The target is a serine/threonine-protein phosphatase from Advenella, an enzyme of the family that removes phosphate groups from proteins. The binder is a nanobody, a single antibody domain that grips mainly through three loops, CDR1, CDR2 and CDR3. Every structure and binding effect described here was computed; nothing was measured.

Target sequence: MAYVHTFDLNRVGRDFVVGDIHGHYTKLMHALDNVAFDAGQDRLFSVGDLVDRGTENEPVVNLIGTGWFFPVCGNHDDYAIRYHRIGRMDEDNYRRNGGSWFIETSTDKREKLVAQLERLPMAIEVATINGRIGIVHADVPCRHWNNLERYLTSKSGRQRVMWSRDRFERQDTTRVDGVDHVIVGHNCHPDIITLGNVHHIDTGGWLPDEHKGHFTLLEISKPGLL

Starting binder sequence: DVQLQESGGGLVQAGGSLRLSCAASGSISSFETVGWWRQAPGKEREFVARITVGFPPELADSVKGRFTISIDSAENTLALQMNRLKPEDTAVYYCFAANSFLYWGQGTQVTVSS

A model of the two together, with the target as the first chain:
Amino acid sequence: MAYVHTFDLNRVGRDFVVGDIHGHYTKLMHALDNVAFDAGQDRLFSVGDLVDRGTENEPVVNLIGTGWFFPVCGNHDDYAIRYHRIGRMDEDNYRRNGGSWFIETSTDKREKLVAQLERLPMAIEVATINGRIGIVHADVPCRHWNNLERYLTSKSGRQRVMWSRDRFERQDTTRVDGVDHVIVGHNCHPDIITLGNVHHIDTGGWLPDEHKGHFTLLEISKPGLL
Amino acid sequence: DVQLQESGGGLVQAGGSLRLSCAASGSISSFETVGWWRQAPGKEREFVARITVGFPPELADSVKGRFTISIDSAENTLALQMNRLKPEDTAVYYCFAANSFLYWGQGTQVTVSS
């Protein structure tokens, strides 16, 4: 199957993209209620990182396949997959990065959760009135969006899409060609940070209340994106 | 909260070696990614090397075969071994560590004389 999942224009409702969720199901549902989200007509895309750190990880994972929730795979979703499938992740490191919930659950339950997480694509492309919108968790590993499927055939390409911080570390304003906008999470910041045509929307909705983070729920189906 | 401190910089002749160290206020092995960037005068900051948990180390093409990145568990430090140094390696070297946030050190000067 393709690593990039493509969605046509939504002709009946709205499209939103949400930043990193990290097991905050109740807060996510509240954010959707605040925009009167209609699961029968509206679509919610996600930059990934559905799990770790929060306390409601299974409810968030269970949104996969509902027909209105469309996440990409984030590095914390990949943490869980790799921990269970290949054992390459240091257990102590994973715990310190919010993975205790997964480590401490039964092997049978881990298998079911990972089977759901493995359904996540590496990237999403959505047709909108604002043009073609790309969604990846972290970074686009190539100059031109149309080359992304080829890059994702390699482990290195998949690693970079989910784990890279290069654009943010460099403050790199180079545009990703072949797409009008790219929406990512991964790098937490109180404001949306735009570098070229790449919009970083992890505004810390998953942070403890004393940090005053919020979910960015970006409506991509209305005129004048951003 | 997270503080990173580099050490080991200095002046060295071309062809020589230096070992940089980075200490963190917490455990260096607890981050998702740790690494080194450098900035030469009048240039943009550039990637040197990093370790991402569960993946092989990554090095910039310009330093492959000459530099080695490692975590020293006994000293709780991130290290950069720099061999066969060239004048173009002259820069301020910054340690970084990352999870959902990025943390940078203050930098240490490396000067390679011809």
């Amino acid at each position: 199957m393709a690593y990039v999942h493509t969605f046509d224009l939504n002709r009946v409702g709205r499209d939103f993209v949400v930043g990193d969720i990290h097991g905050h199901y109740t807060k996510l549902m509240h954010a959707l209620d605040n925009v009167a989200f209609d699961a029968g007509q509206d679509r919610l895309f996600s930059v990934g990182d559905l799990v770790d750190r929060g306390t409601e990880n299974e409810p968030v994972v269970n949104l996969i396949g509902t027909g209105w929730f469309f996440p990409v795979c984030g590095n914390h979703d990949d943490y869980a997959i790799r921990y269970h499938r290949i054992g390459r992740m240091d257990e102590d490191n994973y715990r310190r990065n919010g993975g205790s919930w997964f480590i401490e659950t039964s092997t049978d339950k881990r298998e079911k959760l990972v089977a759901q997480l493995e359904r996540l694509p590496m990237a999403i492309e959505v047709a909108t009135i604002n043009g073609r919108i790309g969604i990846v968790h972290a970074d686009v590993p190539c100059r031109h969006w149309n080359n992304l499927e080829r890059y994702l055939t390699s482990k290195s390409g998949r690693q970079r899409v989910m784990w890279s911080r290069d654009r943010f570390e460099r403050q790199d304003t180079t545009r990703v060609d072949g797409v009008d906008h790219v929406i990512v999470g991964h790098n937490c910041h109180p404001d949306i940070i735009t570098l070229g045509n790449v919009h970083h929307i992890d505004t810390g909705g998953w942070l403890p209340d004393e940090h005053k983070g919020h979910f960015t729920l970006l409506e991509i189906s209305k005129p004048g994106l951003l | 909260d997270v503080q990173l401190q580099e050490s080991g910089g200095g002046l060295v002749q071309a062809g020589g070696s230096l070992r940089l160290s980075c200490a963190a206020s917490g455990s260096i092995s607890s981050f998702e990614t740790v690494g080194w960037w450098r900035q030469a005068p009048g240039k943009e900051r550039e990637f040197v090397a990093r370790i991402t948990v569960g993946f092989p180390p990554e090095l910039a093409d310009s330093v492959k075969g000459r530099f080695t990145i490692s975590i020293d568990s006994a000293e709780n430090t991130l290290a950069l071994q720099m061999n066969r140094l060239k004048p173009e390696d002259t820069a301020v070297y910054y340690c970084f560590a990352a999870n959902s946030f990025l943390y940078w050190g203050q930098g240490t000067q490396v000067t390679v004389s011809s």

Residues are numbered sequentially along each chain, so the nanobody numbers follow no antibody scheme.

In the starting model, the nanobody sat across a patch of target helices and loops rich in arginine, with Trp163 near its middle and acidic residues at its edge. From CDR1, binder Glu32 formed salt bridges with target Arg53 and Arg165, while the backbones of Ser29 and Phe31 hydrogen-bonded to target Asn93. From CDR2, binder Val53 and Phe55 lay against target Trp163, Arg50 paired with target Asp166, and Glu58 paired with target Arg160. From CDR3, binder Ser100 hydrogen-bonded to target Arg53, Phe101 touched target Cys188 and Leu207, and Leu102 rested on target Arg165, Phe168 and Glu169. Framework residue Trp37 of the binder also reached target Glu169.

Each design below altered the reference, meaning the best design up to that point. A mutation was kept only if its predicted binding was better than the reference's.

## F55L

Where F55L was made, the binder's predicted affinity dropped sharply, and the reference stayed as it was. Phe55, in CDR2, had rested on target Arg82, Gln159 and Trp163. With leucine there, the model gave no dependable placement, so the new contacts cannot be read. A likely reason is the loss of the aromatic ring, which suits a neighbor like tryptophan better than leucine's smaller side chain does.

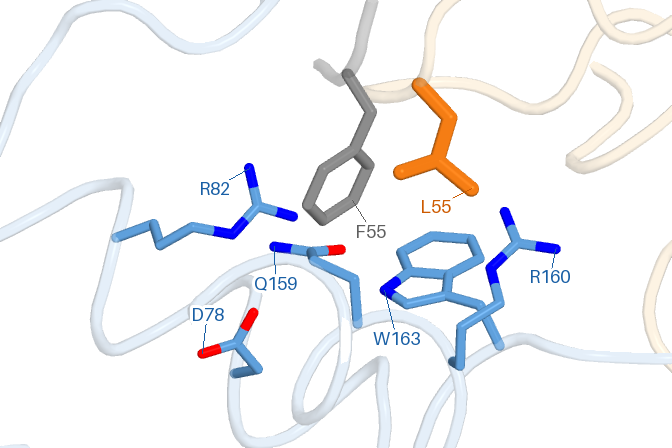
Close-up of F55L, with the old side chain in gray, the new one in orange and target residues, including Arg82, Gln159 and Trp163, in blue. Here and below, any dashes link polar atoms that lie close in one sampled model; a bond that most other predictions lack is treated as absent in the text.

## V34M

For V34M, the predicted effect was neutral for binding, so the reference was unchanged. Val34 belongs to CDR1 but had no steady contact with the target, and neither did the methionine that replaced it. Elsewhere, binder Ser29 gained a hydrogen bond to target Asp92, while binder Leu102 lost its contact with target Arg165. The swap of one hydrophobic side chain for another, away from the target, probably mattered little.

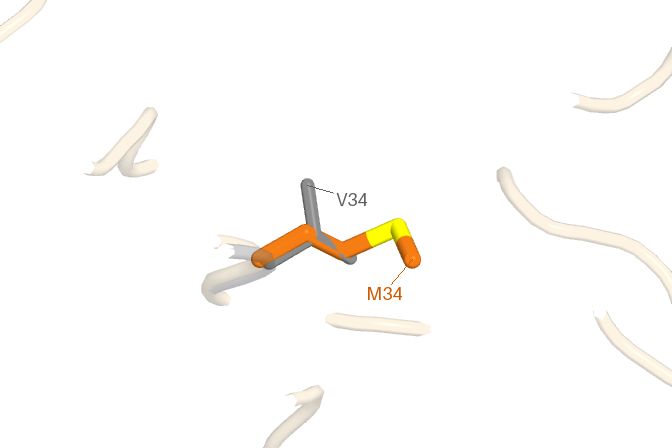
Close-up of V34M, where no target residue lies near enough to be drawn.

## F101I

The F101I variant was compared with the reference, and its predicted binding was judged worse. The reference therefore kept Phe101. This CDR3 residue had lain against target Cys188 and Leu207, a small hydrophobic contact. Isoleucine held no steady contact with the target. It is also hydrophobic, but shorter, and probably did not reach far enough to replace the phenylalanine.

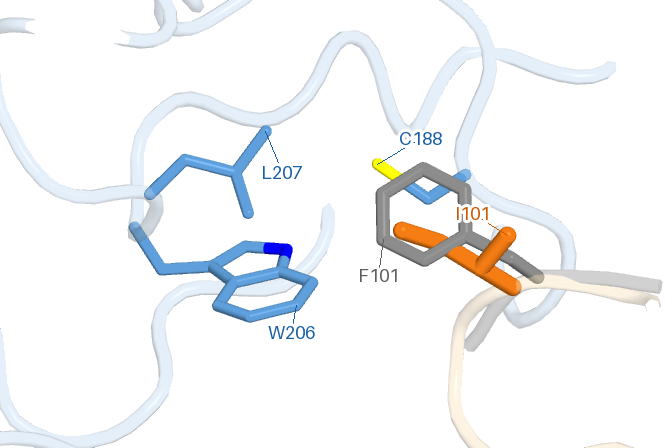
Close-up of F101I beside target residues Cys188, Trp206 and Leu207.

## F96K

F96K likely made the binder neither tighter nor looser than the reference, according to the prediction, and was not adopted. Phe96, in CDR3, had rested against target Glu169. Lysine stayed against the same residue and added a salt bridge, as expected when a positive side chain meets a negative one. In the same model, however, binder Trp37 lost its hydrogen bond to Glu169 and binder Trp104 lost its contact there. The new charge pair may simply have been offset by these losses.

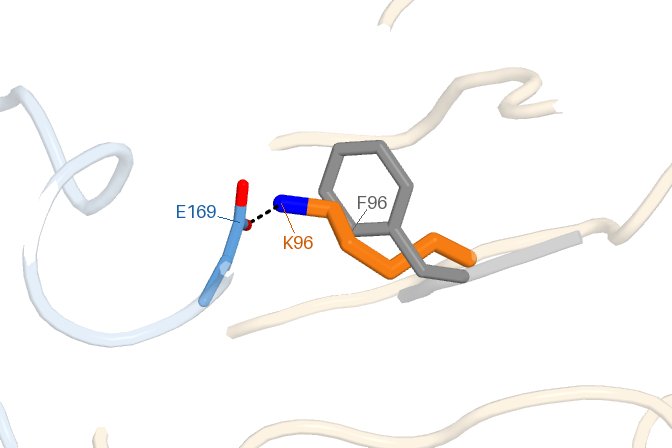
Close-up of F96K beside target residue Glu169.

## S100T

With S100T applied, contact with the target was predicted to weaken, and the reference kept its serine. Ser100, in CDR3, had hydrogen-bonded to target Arg53, touched target Trp206 and shared a backbone-to-backbone hydrogen bond with target Cys188. Threonine preserved the first two contacts but lost the backbone bond, and binder Leu102 lost its contact with target Glu169. Threonine keeps serine's hydroxyl but is branched close to the backbone, and that added bulk may have disturbed the fit.

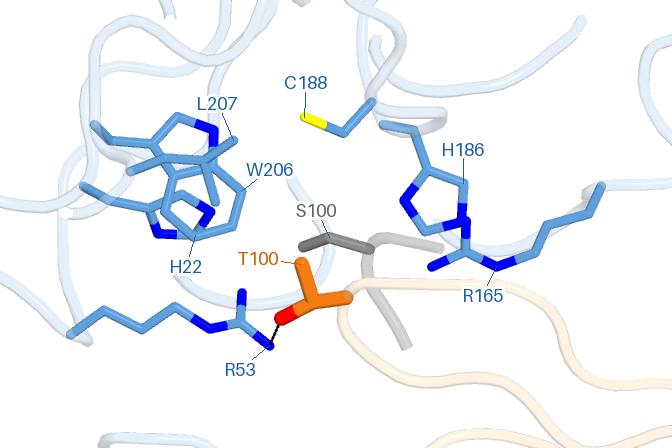
Close-up of S100T beside target residues including Arg53, Cys188 and Trp206.

## V53F, F55W and N99H

Where V53F, F55W and N99H were made together, the binder's predicted affinity fell steeply, and none was kept. In the reference, CDR2 residues Val53 and Phe55 both lay against target Trp163. Val53 also touched target Tyr79 and Asn93, and its backbone hydrogen-bonded to target Arg82. In CDR3, the backbone of Asn99 hydrogen-bonded to target Arg165. None of the three new side chains was placed with confidence. All three were larger than those they replaced, so crowding is a possible cause, but this design cannot show which mutation did the harm.

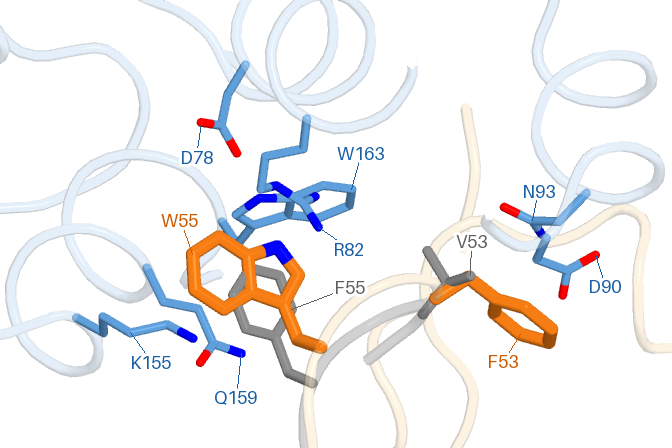
Close-up of V53F and F55W beside target residues including Arg82, Asn93, Gln159 and Trp163.

## G54P, S100Q and F101Y

For G54P, S100Q and F101Y combined, the predicted effect was strongly unfavorable for binding, and the reference stood. Gly54, in CDR2, had made only slight contact with target Arg82. In CDR3, Ser100 had joined target Arg53, Cys188 and Trp206, and Phe101 had lain against target Cys188 and Leu207. The model could not settle the positions of the replacements. Proline stiffens a loop, which may have contributed, but the three effects cannot be separated.

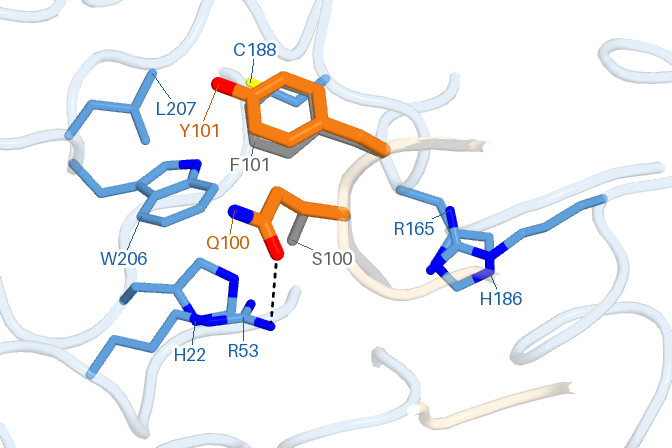
Close-up of S100Q and F101Y beside target residues including Arg53, Cys188, Trp206 and Leu207.

## S27V, R50P and F55Y

The variant carrying S27V, R50P and F55Y was compared with the reference, and its predicted binding was judged far worse. None of the three was adopted. Ser27, in CDR1, had only grazed target Arg96. In CDR2, Arg50 had formed a salt bridge with target Asp166, despite lying close to the like-charged target Arg160, and Phe55 had rested on target Arg82, Gln159 and Trp163. The new side chains had no trustworthy placement. Proline cannot supply arginine's positive charge, a plausible part of the loss, though the blame cannot be assigned to one mutation.

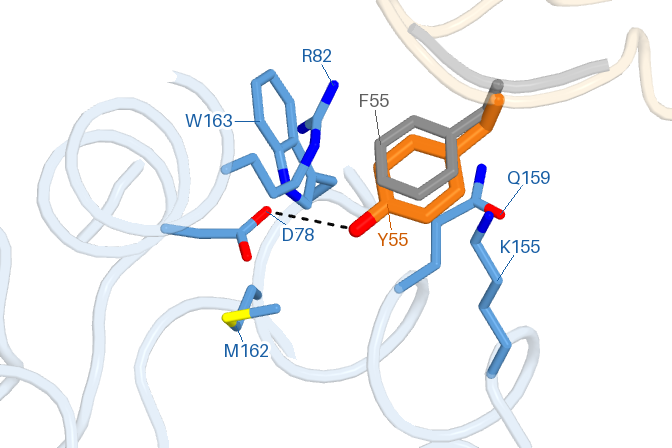
Close-up of F55Y beside target residues including Arg82, Gln159 and Trp163.

## S29T

S29T likely made the binder neither tighter nor looser than the reference, by prediction, and the serine was retained. Ser29, in CDR1, had met the target through its backbone, which hydrogen-bonded to target Asn93. Threonine kept that bond. Because the contact came from the backbone, the modest change in side chain probably had little to disturb.

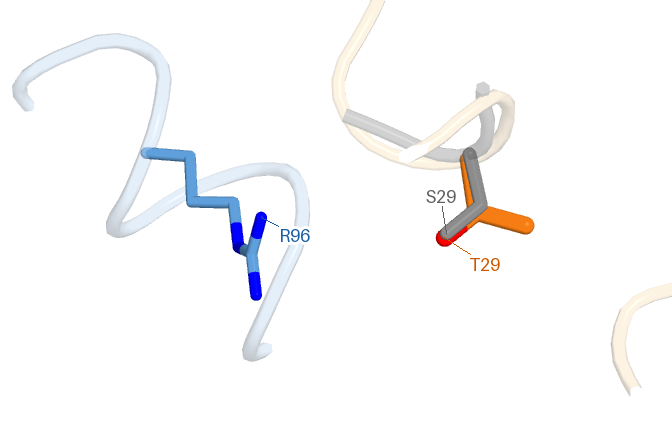
Close-up of S29T beside target residue Arg96.

## L102F

With L102F applied, binding to the target was predicted to weaken, so the reference kept its leucine. Leu102, in CDR3, had rested on target Arg165, Phe168 and Glu169. Phenylalanine touched all three and also reached target Asn187. The contacts therefore do not explain the poorer result: the larger side chain touched more of the target without any predicted benefit.

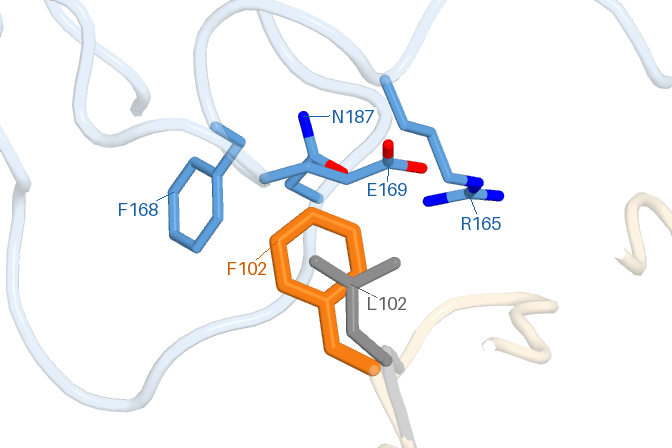
Close-up of L102F beside target residues Arg165, Phe168, Glu169 and Asn187.

## S29G, T52I and S100D

Where S29G, T52I and S100D were made together, the binder's predicted affinity slipped, and the reference was left alone. Gly29 in CDR1 kept the backbone hydrogen bond to target Asn93, and Ile52 in CDR2 still lay against target Trp163, as Thr52 had. In CDR3, Asp100 turned the hydrogen bond with target Arg53 into a salt bridge and kept the contacts with target Cys188 and Trp206. It also came close to target Asp20 and Asp202, which share its negative charge. That repulsion may have cost something, but the loss cannot be pinned on any one mutation.

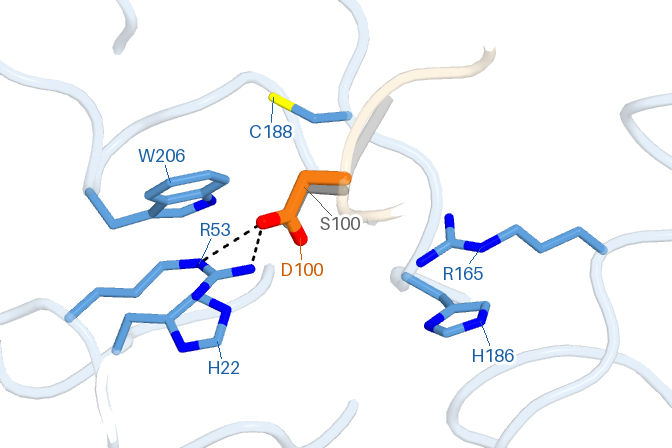
Close-up of S100D beside target residues including Arg53, Cys188 and Trp206.

## G54F

For G54F, the predicted effect was favorable for binding, and the mutation entered the reference. Gly54, in CDR2, had offered the target almost nothing beyond a slight touch on Arg82. Phe54 lay against target Tyr79, Arg82, Met89 and Trp163. Binder Arg50 also gained a salt bridge with target Glu169. There were losses: binder Val53 left target Asn93, Phe55 left target Arg82, and Leu102 left target Arg165. The gain probably came from placing an aromatic side chain among aromatic and hydrophobic neighbors where there had been none.

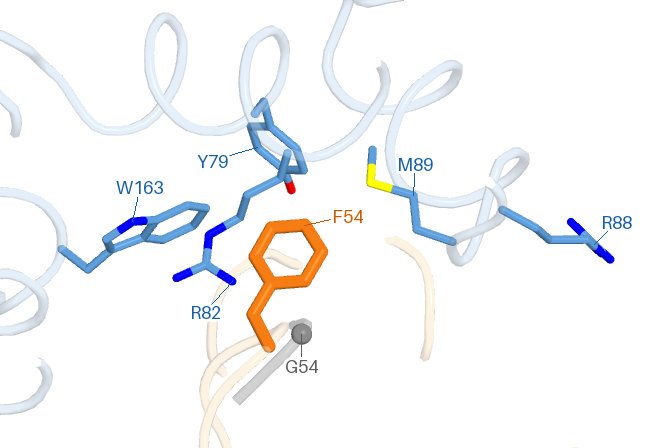
Close-up of G54F beside target residues including Tyr79, Arg82, Met89 and Trp163.

## A98E

The A98E variant was compared with the new reference, which carried Phe54, and its predicted binding was judged far worse. Ala98 was retained. This small CDR3 residue had lain against target Arg165. Glutamate might have been expected to pair with that arginine, yet the model gave it no reliable position. The likeliest explanation is size: a longer, charged side chain may not fit where alanine did.

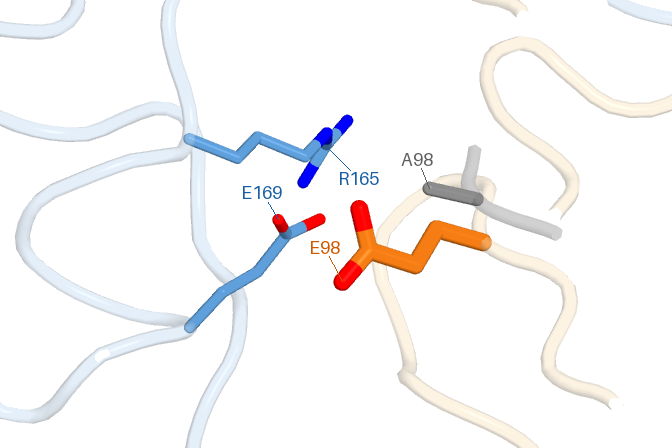
Close-up of A98E beside target residues Arg165 and Glu169.

## E32D

E32D likely made the binder tighter than the reference, by prediction, and it was adopted alongside Phe54. Glu32, in CDR1, had formed salt bridges with target Arg53 and Arg165, hydrogen-bonded to target Asn75 and His76, and touched target Tyr79 and Trp163. Asp32, one carbon shorter, kept only the salt bridge with Arg165 and the contact with Trp163. Elsewhere, binder Ser27 came to rest on target Arg96, and binder Glu58 paired with target Arg160. Those additions may have helped, but the contacts alone do not clearly account for a gain after so many losses at position 32.

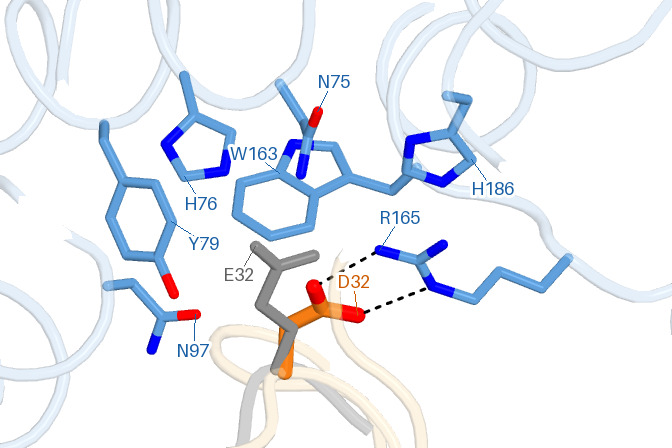
Close-up of E32D beside target residues including Asn75, His76, Tyr79, Trp163 and Arg165.

## V34M, F96S and S100D

With V34M, F96S and S100D applied together, binding to the target was predicted to strengthen, and all three joined the reference. Met34, in CDR1, had no steady target contact, like the valine before it. In CDR3, Ser96 made only marginal contact with target Glu169, where Phe96 had rested. Asp100 formed a salt bridge with target Arg53 and kept its contacts with target Cys188 and Trp206, though it sat near the like-charged target Asp202. Binder Trp37 lost its hydrogen bond to Glu169, and binder Phe101 its contact with Trp206. The new charge pair with Arg53 is a plausible source of the gain, but the three mutations were not separated.

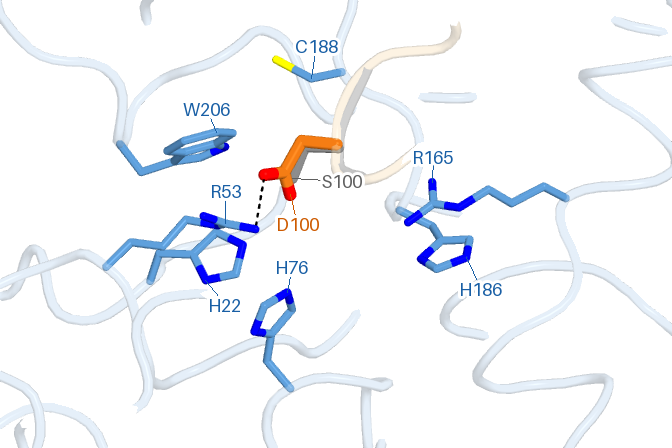
Close-up of S100D beside target residues including Arg53, Cys188 and Trp206.

## F101M

Where F101M was made, the binder's predicted affinity was preserved, and the reference kept Phe101. In CDR3, Phe101 had lain against target Cys188 and Leu207; methionine held on to Cys188 only. Binder Thr33 gained a contact with target Arg165, and binder Asp100 no longer sat close to target Asp202. Methionine is long, flexible and hydrophobic, which probably let it stand in for the phenylalanine.

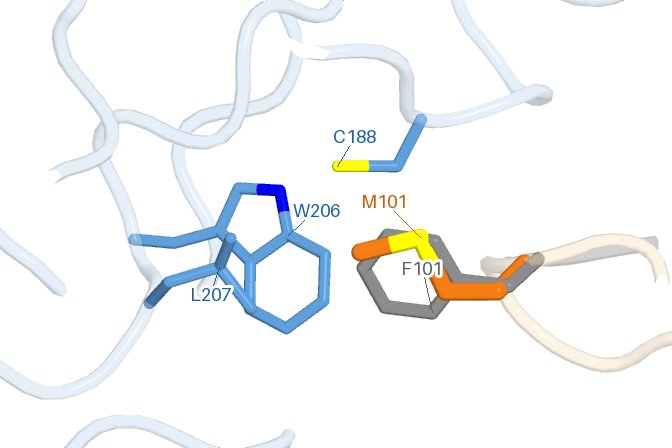
Close-up of F101M beside target residues Cys188, Trp206 and Leu207.

## The final design and what this target wants

The best design overall carried G54F, E32D, V34M, F96S and S100D, and its predicted binding was far better than the starting design's.

Final binder sequence: DVQLQESGGGLVQAGGSLRLSCAASGSISSFDTMGWWRQAPGKEREFVARITVFFPPELADSVKGRFTISIDSAENTLALQMNRLKPEDTAVYYCSAANDFLYWGQGTQVTVSS

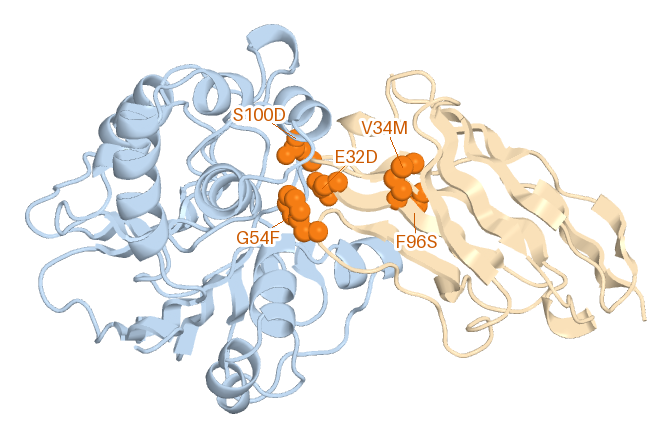
The whole final complex, with the target in pale blue, the binder in pale orange and the side chains that differ from the start as orange spheres.

The predictions favor an aromatic CDR2 tip over target Trp163. Phenylalanine at binder position 54 brought a gain, and phenylalanine at 55 should be kept: leucine there was costly, while tryptophan and tyrosine failed only in combinations, so they remain unresolved.

Around this tip, charges should be matched. An acid at binder position 32 suits target Arg165, with aspartate favored over glutamate. Arginine at position 50 faces target Asp166 and Glu169, and glutamate at 58 faces target Arg160. At position 100, aspartate can pair with target Arg53, but it appeared in one weaker and one stronger combination, so its own value is uncertain. Threonine there was unfavorable.

In the rest of CDR3, position 101 wants a hydrophobic side chain with reach: phenylalanine or methionine, not isoleucine. Leucine was favored over phenylalanine at 102, and alanine over glutamate at 98. Positions 29, 34 and 96 were more forgiving, accepting threonine, methionine and lysine respectively without predicted loss.

What to avoid, on these predictions, is bulk or charge where a small residue already fits, and the assumption that more contacts mean tighter binding. L102F touched more of the target and was predicted to be worse; E32D touched less at its own position and was predicted to be better.